# Designing a nanobody against 7-cyano-7-deazaguanine reductase

Our target was 7-cyano-7-deazaguanine reductase from Azospirillum.

Target sequence: MRRERLSTRPSPDARHDFLVELRGEPLPGVRLTLRLVPDLLVPDPASVVTYLAEFAGYADGLEALAVAILDDINNELVPRWVEVAVESDTPLPHRVVIEDRQPAWDNPRLVGRLRPL

Starting nanobody: QVQLVESGGGMVQPGGSLRLSCAASGFTFSDYFMSWVRRAPGKGPEWVSTINGKGVYISYADSVKGRFTISRDNAKNTLYLQMNSLKPEDTALYYCTASEYRRYPSGLDEYAYWGQGTQVTVSS

A model of the two together, with the target as the first chain:
Amino acid sequence: MRRERLSTRPSPDARHDFLVELRGEPLPGVRLTLRLVPDLLVPDPASVVTYLAEFAGYADGLEALAVAILDDINNELVPRWVEVAVESDTPLPHRVVIEDRQPAWDNPRLVGRLRPL
Amino acid sequence: QVQLVESGGGMVQPGGSLRLSCAASGFTFSDYFMSWVRRAPGKGPEWVSTINGKGVYISYADSVKGRFTISRDNAKNTLYLQMNSLKPEDTALYYCTASEYRRYPSGLDEYAYWGQGTQVTVSS
Repeated sequence: MRRERLSTRPSPDARHDFLVELRGEPLPGVRLTLRLVPDLLVPDPASVVTYLAEFAGYADGLEALAVAILDDINNELVPRWVEVAVESDTPLPHRVVIEDRQPAWDNPRLVGRLRPL
Repeated sequence: QVQLVESGGGMVQPGGSLRLSCAASGFTFSDYFMSWVRRAPGKGPEWVSTINGKGVYISYADSVKGRFTISRDNAKNTLYLQMNSLKPEDTALYYCTASEYRRYPSGLDEYAYWGQGTQVTVSS
């Protein structure tokens, strides 16, 4: 399982909402922007590099890729809020953005400050 | 065939302790969020605790925080609930549940699999 490569550390402060943004390249020419508001766990950035490398040869399209990453982050990090944005210039410049959040969580001030995609 | 079999219930005095176990089979245990849910006589189900597949995300209902400890042993496909400082209010049928999806404590209709439950009775 690709998500087994993801590792976490305890969040330094569960009382505050803070944004973690990570960028990567799960496939050649595919750019990932991962944004999340941690609950109890923060990701280990080195493990995300290893995790993204497991997508080598993935061929099910950008939409399926975004969903797969979202599901893995939800299962391993269990964030209050997560946004997965993947984009490619081929065969046509395009972007897929998907988000999810814990049902009882909201922070419109924090989310409203994020740069639109 | 998915099976979840709870054990370890019984009668105990207030202030006592019990350890519940749930033996799981028929699915890849480490891929599932596991939860304990309890049902007191004449009441609806109440979420108790949830643990994610790797066992690093753990959450509790306020009513049991500091007294109950959820854990899992993925090598043995077993979920546990250590219950300390038991109160009469903890008397209930305790169910082991499993979900494929990330789920937070409030969504009882989102649990894919349920055990038959084990009875815990706390009385003097």

Every structure and change in binding described here was predicted by computation, not measured.

## 1. D31Y/K54Y/R102Y/Y104V

We began with four mutations. The binder's D31, K54 and R102 had formed salt bridges with target R3, E76 and D100, respectively, while Y104 hydrogen-bonded to the backbone of target P79. Engineered into the starting nanobody, the mutations greatly loosened predicted binding. No reliable pose emerged, perhaps because so much charge pairing vanished at once. The starting nanobody remained the parent sequence, the best design so far.

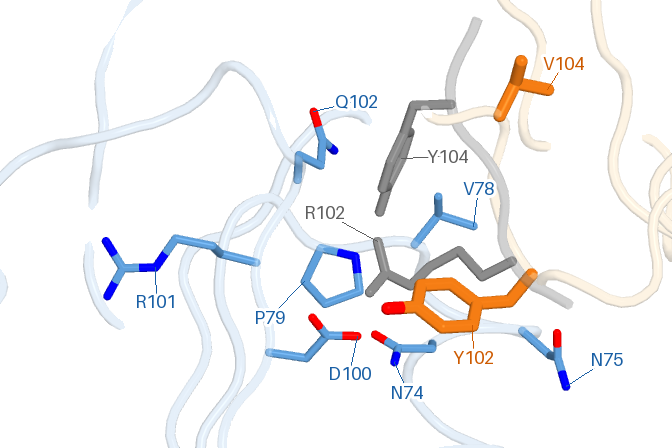
R102Y/Y104V overlaid on the earlier pose near target N74, P79 and D100, with old side chains gray, new ones orange and target residues blue. Dashes in these pictures mark polar contacts in a single prediction; only those that persist from model to model count as bonds in the text.

## 2. D31E/N52S

In CDR1, D31 paired with target R3, and in CDR2, N52 hydrogen-bonded to the backbone of target N75. We tried D31E/N52S, and binding dropped sharply, per the model. The complex could not be placed with confidence. Both mutations were conservative, so exact reach may have mattered at one or both positions.

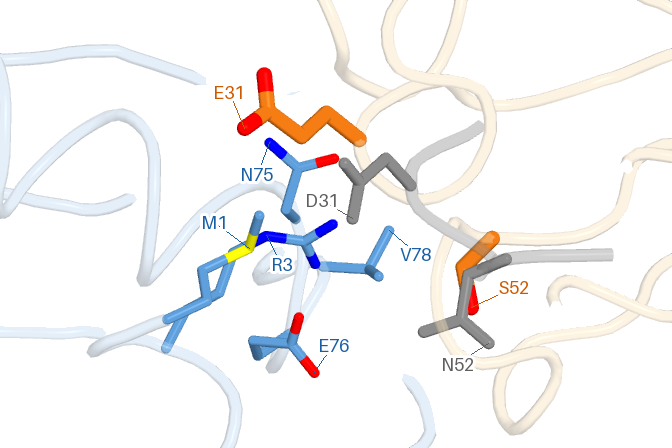
D31E/N52S beside target R3 and N75.

## 3. E100S/Y104V

Over in CDR3, E100 only grazed target N75, while Y104 contacted target P79 and Q102. It seemed from the prediction that E100S/Y104V bound about as strongly as the parent sequence, which we kept. Valine still lay against Q102 but lost the hydrogen bond to P79, suggesting that this bond was dispensable.

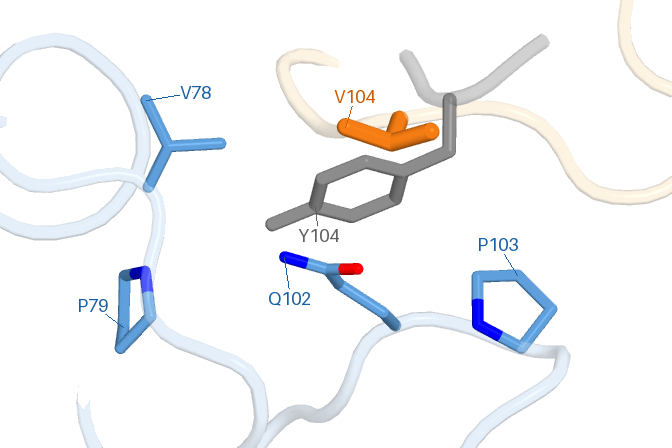
Y104V beside target P79 and Q102.

## 4. S30D/F33M

Back in CDR1, S30 brushed target R3, and F33 rested on target N75 and V78. Modelling placed S30D/F33M above the parent sequence, and we carried both mutations forward. M33 kept only the V78 contact, and D30 had no steady partner, so the contacts did not explain the gain. Methionine's flexibility, or extra negative charge near R3, might have helped.

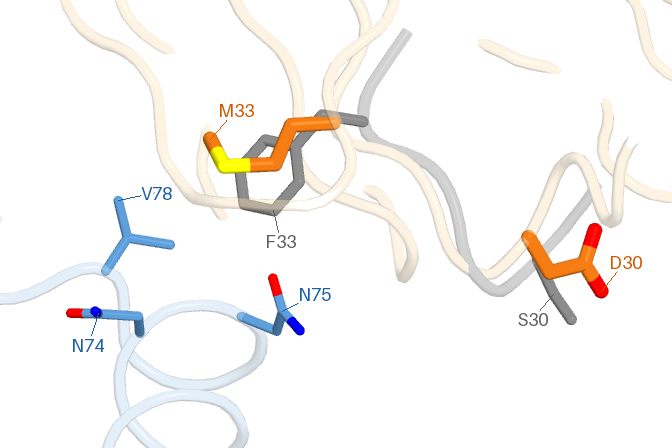
S30D/F33M with target N74, N75 and V78.

## 5. K54Y/Y104W

The binder's K54 engaged target E76 and the L6 backbone, while Y104 lay against target V78, Q102 and P103. In predicted binding, K54Y/Y104W substantially underperformed the parent sequence and gave no trustworthy pose. Losing the positive charge at 54 was a plausible cause, although tryptophan's bulk could also have contributed.

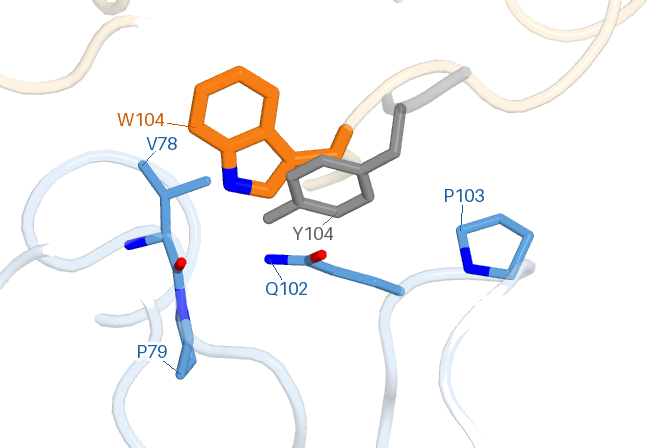
Y104W overlaid on the earlier pose near target V78, Q102 and P103.

## 6. N52H/V56G/Y101N/R102P

In CDR2, N52 bonded to target N75, and V56 skimmed target T8 and L41. In CDR3, Y101 met target D71, and R102 met target N74 and D100. Together, the four mutations severely weakened modelled binding, leaving the pose uncertain. Proline might have distorted the loop, or histidine fitted poorly, but we could not separate their effects.

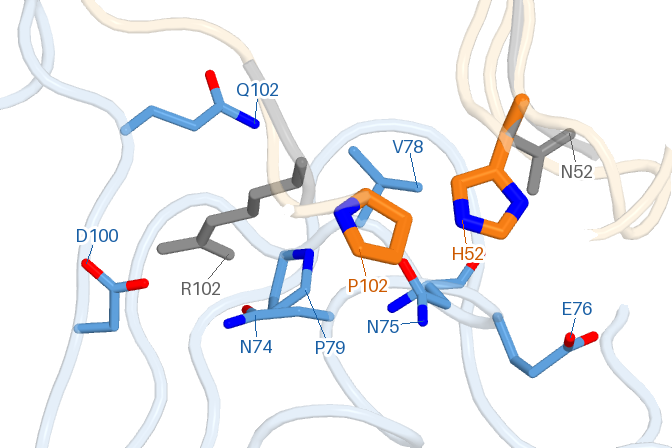
N52H/R102P overlaid on the earlier pose near target N74, N75 and D100.

## 7. D31Q/Y57I

The binder's D31 paired with target R3, while Y57 in CDR2 hydrogen-bonded to target D39 and covered L40 and V78. With D31Q/Y57I, computed binding fell steeply, and no dependable pose appeared. Glutamine lacked the charge, and isoleucine the ring and hydroxyl, so either loss could have been responsible.

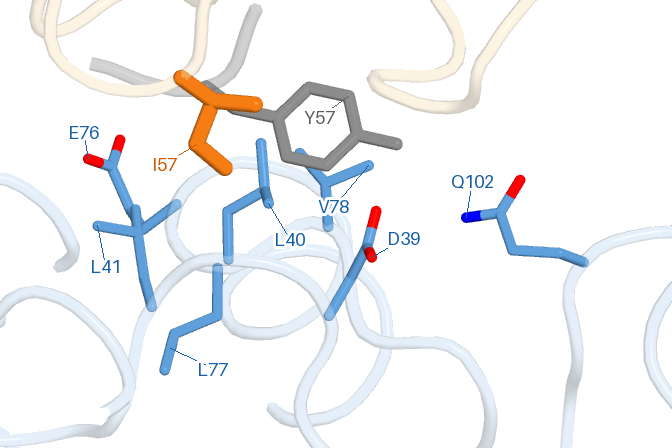
Y57I beside target D39, L40 and V78.

## 8. Y104R/S106M

In CDR3, Y104 rested on target V78, Q102 and P103, and S106 grazed P103. Y104R/S106M appeared to bind about as well as the parent sequence in the model, and was not retained. R104 gained a salt bridge to target D100 and hydrogen bonds to target N74 and the R101 backbone, while M106 merely brushed Q102. The cost of stripping water from those polar groups may have cancelled the benefit.

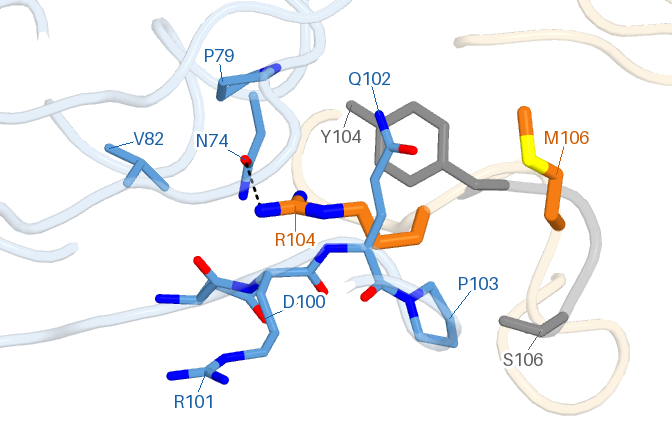
Y104R/S106M near target N74, D100 and Q102, with the old binder overlaid on the new pose.

## 9. K54R/E100N

The binder's K54 reached target E76 and the L6 backbone, while E100 hardly met target N75. The prediction put K54R/E100N above the parent sequence, which it replaced. R54 kept the salt bridge and hydrogen-bonded to the backbone of target R3, E4 and L6. N100 had no steady contact, so arginine's broad hydrogen-bonding head was the likelier explanation, though it was not tested alone.

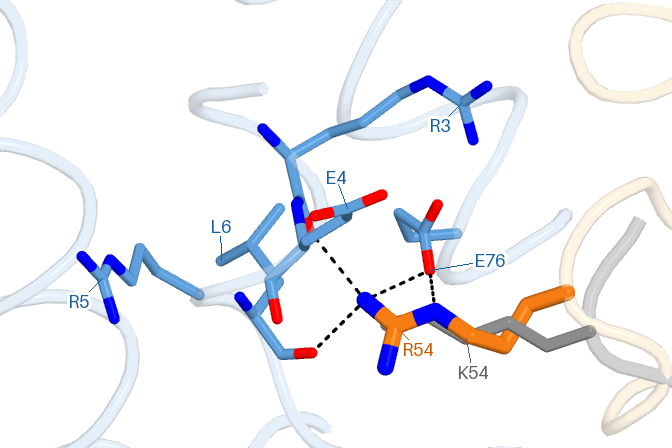
K54R beside target R3, E4, L6 and E76.

## 10. Y101R/R103N

In CDR3, Y101 now leaned on target N74, and R103 had no stable partner. The predicted binding of Y101R/R103N paralleled that of the parent sequence, which stayed in place. Neither new residue held a contact. Elsewhere, binder P105 gained contact with target Q102 while binder D30 lost a backbone bond to target R3, possibly an even trade.

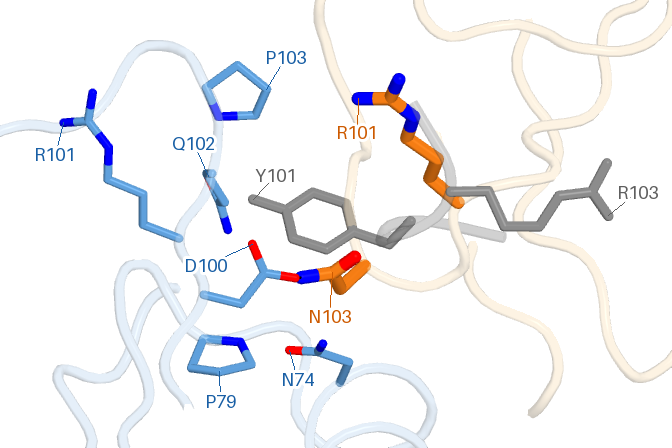
Y101R/R103N near target N74, D100 and Q102.

## 11. Y101R/R102L/R103N/S106A

That same pair returned alongside mutations at binder R102, then salt-bridged to target D71, and S106, which skimmed target P103. Engineered into the parent sequence, the four tightened predicted binding, and all were carried forward.

The pose shifted. L102 nestled among target N74, V78, P79, D100, R101 and Q102, with a backbone hydrogen bond to D100. The binder's R101 took over the D71 salt bridge, N103 and A106 made little or no contact, and M33 spread onto target N74 and N75. Since Y101R/R103N alone had been neutral, leucine's fit probably mattered, perhaps helped by its neighbors.

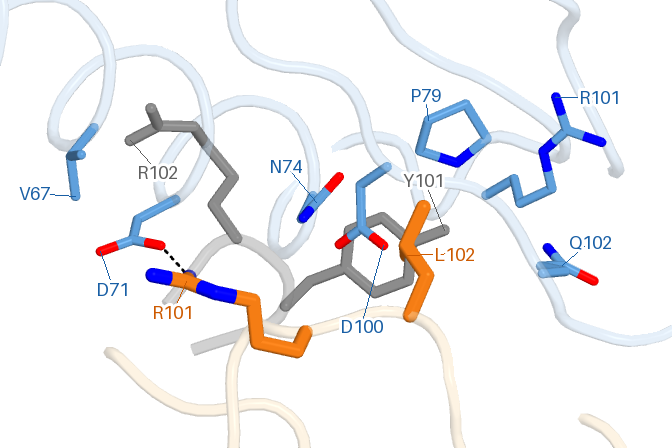
Y101R/R102L near target D71, N74 and P79, with the old binder overlaid on the new pose.

## 12. M33F/L102R

The binder's M33 covered target N74, N75 and V78, while L102 occupied the patch around target P79. We tried restoring both original residues, and binding dropped, per the model. F33 lost N74, and R102 traded much of leucine's packing for salt bridges to target D71 and D100. Backbone bonds from binder D30, D31 and G53 also disappeared, suggesting that close fit outweighed added charge pairing.

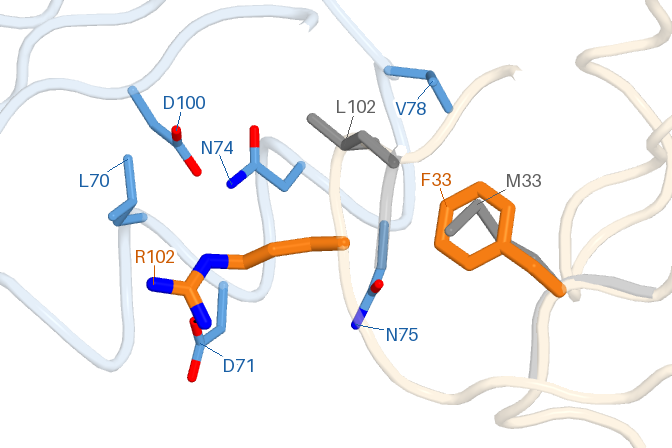
M33F/L102R near target D71, N74 and D100, with the old binder overlaid on the new pose.

## 13. Y32T/N52T

Y32 in CDR1 only brushed target N75, whereas N52 bonded to its backbone and touched target V78. In the model, Y32T/N52T seemed to bind less strongly than the parent sequence. T32 remained peripheral, and T52 touched N75 without the hydrogen bond. Despite some new contacts, binder R54 lost its bonds to target E4 and L6, so asparagine may have helped position CDR2.

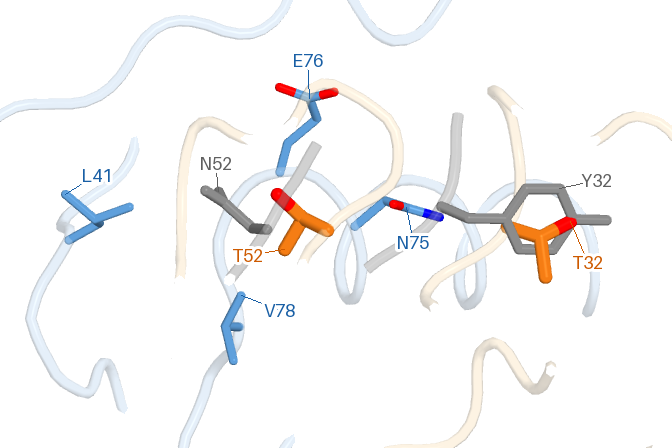
Y32T/N52T beside target N75 and V78.

## 14. M33F/N100E

The binder's M33 lay across target N74, N75 and V78, and N100 now touched target D71 and made a backbone bond to N74. Modelling ranked M33F/N100E below the parent sequence. F33 again lost N74, and E100 merely grazed N75. Binder D31 and G53 lost their bonds to N75, as in variant 12, hinting that the shared phenylalanine disturbed the fit. D71 might also have repelled glutamate.

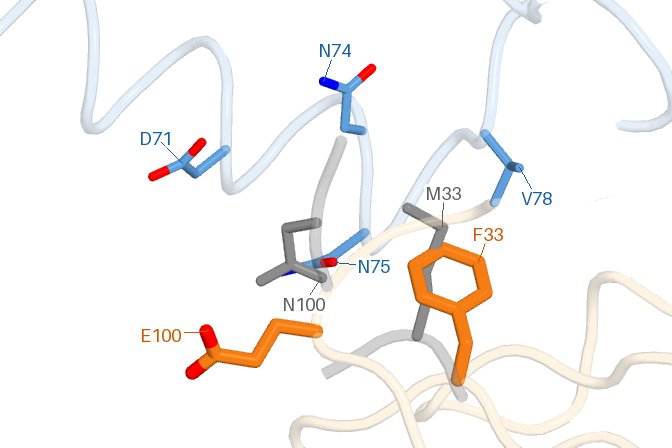
M33F/N100E beside target D71, N74, N75 and V78.

## 15. R54Y/R101N

The binder's R54 held target E76 and the E4 and L6 backbone, while its R101 paired with target D71. In computed binding, R54Y/R101N fell far short of the parent sequence, with no credible pose. Losing the salt bridges was a likely cause. Every variant carrying Y54 had fared badly, though always alongside other mutations.

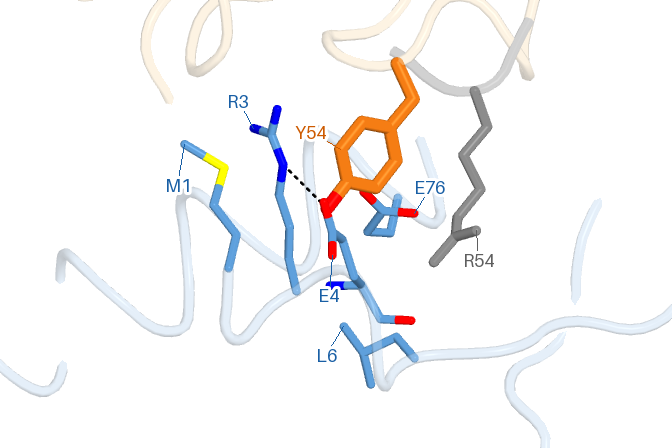
R54Y beside target E4, L6 and E76.

## 16. I58Y/L102K

I58 in CDR2 skimmed target L40, and L102 filled the patch around target P79. Introducing I58Y/L102K greatly loosened predicted binding. Y58 remained marginal, while K102 only brushed target D71, and binder M33 lost target N74 and N75. Lysine's charge was probably hard to bury where leucine had sat.

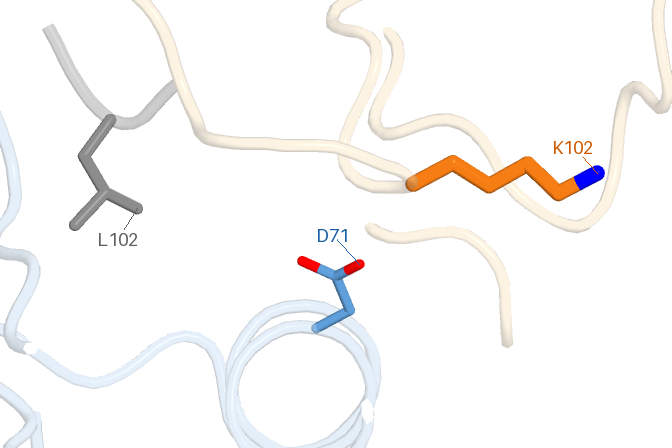
L102K near target D71, with the old binder overlaid on the new pose.

## 17. N52H/L102T

The binder's N52 bonded to target N75, and both it and L102 touched target V78. We tried N52H/L102T, and modelled binding plunged, leaving no convincing pose. Histidine may have been too bulky to keep the hydrogen bond, or threonine too short and polar to replace leucine.

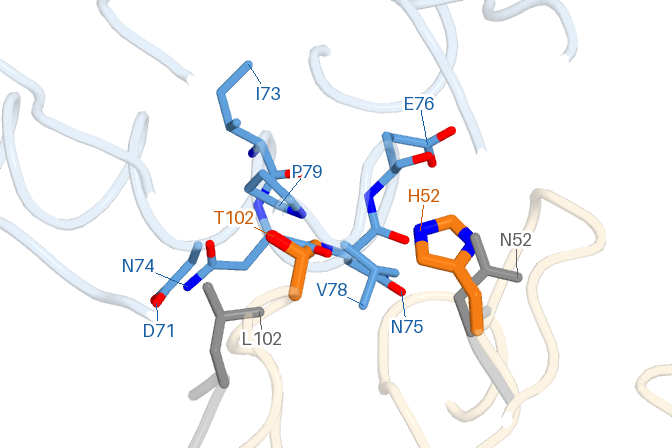
N52H/L102T overlaid on the earlier pose near target N75, V78 and P79.

## 18. Y57W/L102R

The binder's Y57 contacted target D39, L40 and V78, while L102 lay between target V78 and D100. Y57W/L102R was predicted to bind far less strongly than the parent sequence. W57 kept a hydrogen bond to D39 but no longer packed against it. R102 found hydrogen bonds to target N74, P79 and R80, yet lost V78 and D100, and binder M33 lost target N74 and N75. New polar bonds apparently could not repay the lost packing.

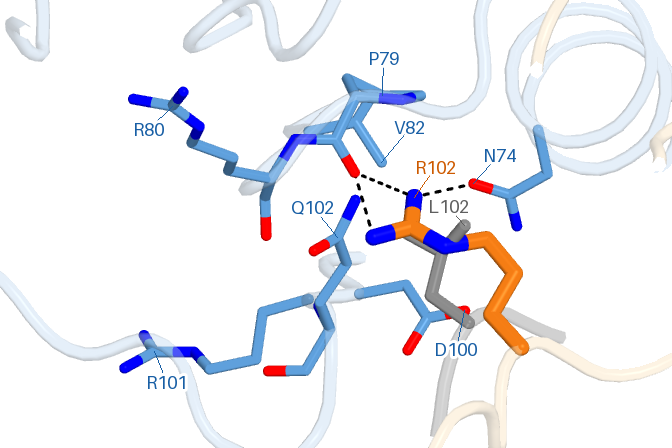
L102R beside target N74, P79 and R80.

## What this target wanted

The best design was variant 11, predicted to bind far better than the starting nanobody. It carried S30D/F33M/K54R/E100N/Y101R/R102L/R103N/S106A.

Final sequence: QVQLVESGGGMVQPGGSLRLSCAASGFTFDDYMMSWVRRAPGKGPEWVSTINGRGVYISYADSVKGRFTISRDNAKNTLYLQMNSLKPEDTALYYCTASNRLNYPAGLDEYAYWGQGTQVTVSS

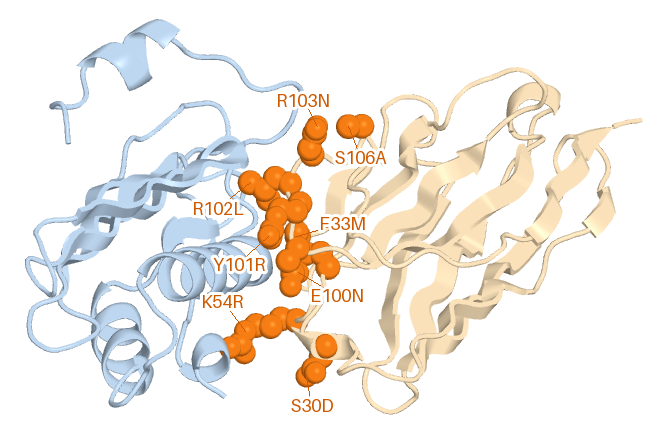
The final complex, with the target pale blue, the binder pale orange and side chains that differ from the start as orange spheres.

So what should you take away? The predictions favored nonaromatic, hydrophobic side chains around target N74 and V78, supplied by the binder's M33 and L102. Around these they favored complementary charges: binder D31 for target R3, binder R54 for target E76, and binder R101 for target D71. Small amides suited binder positions 52 and 100, and tyrosine at 57 offered both a ring for packing and a hydroxyl for target D39.

The predictions tolerated some variety at binder positions 103, 104 and 106. They disfavored variants that replaced N52, D31 or Y57, put tyrosine at 54, restored phenylalanine at 33, or exchanged L102 for a charged or polar residue. Because mutations always came in groups, each preference remained an inference, but extra salt bridges and hydrogen bonds generally did not make up for a poorer fit.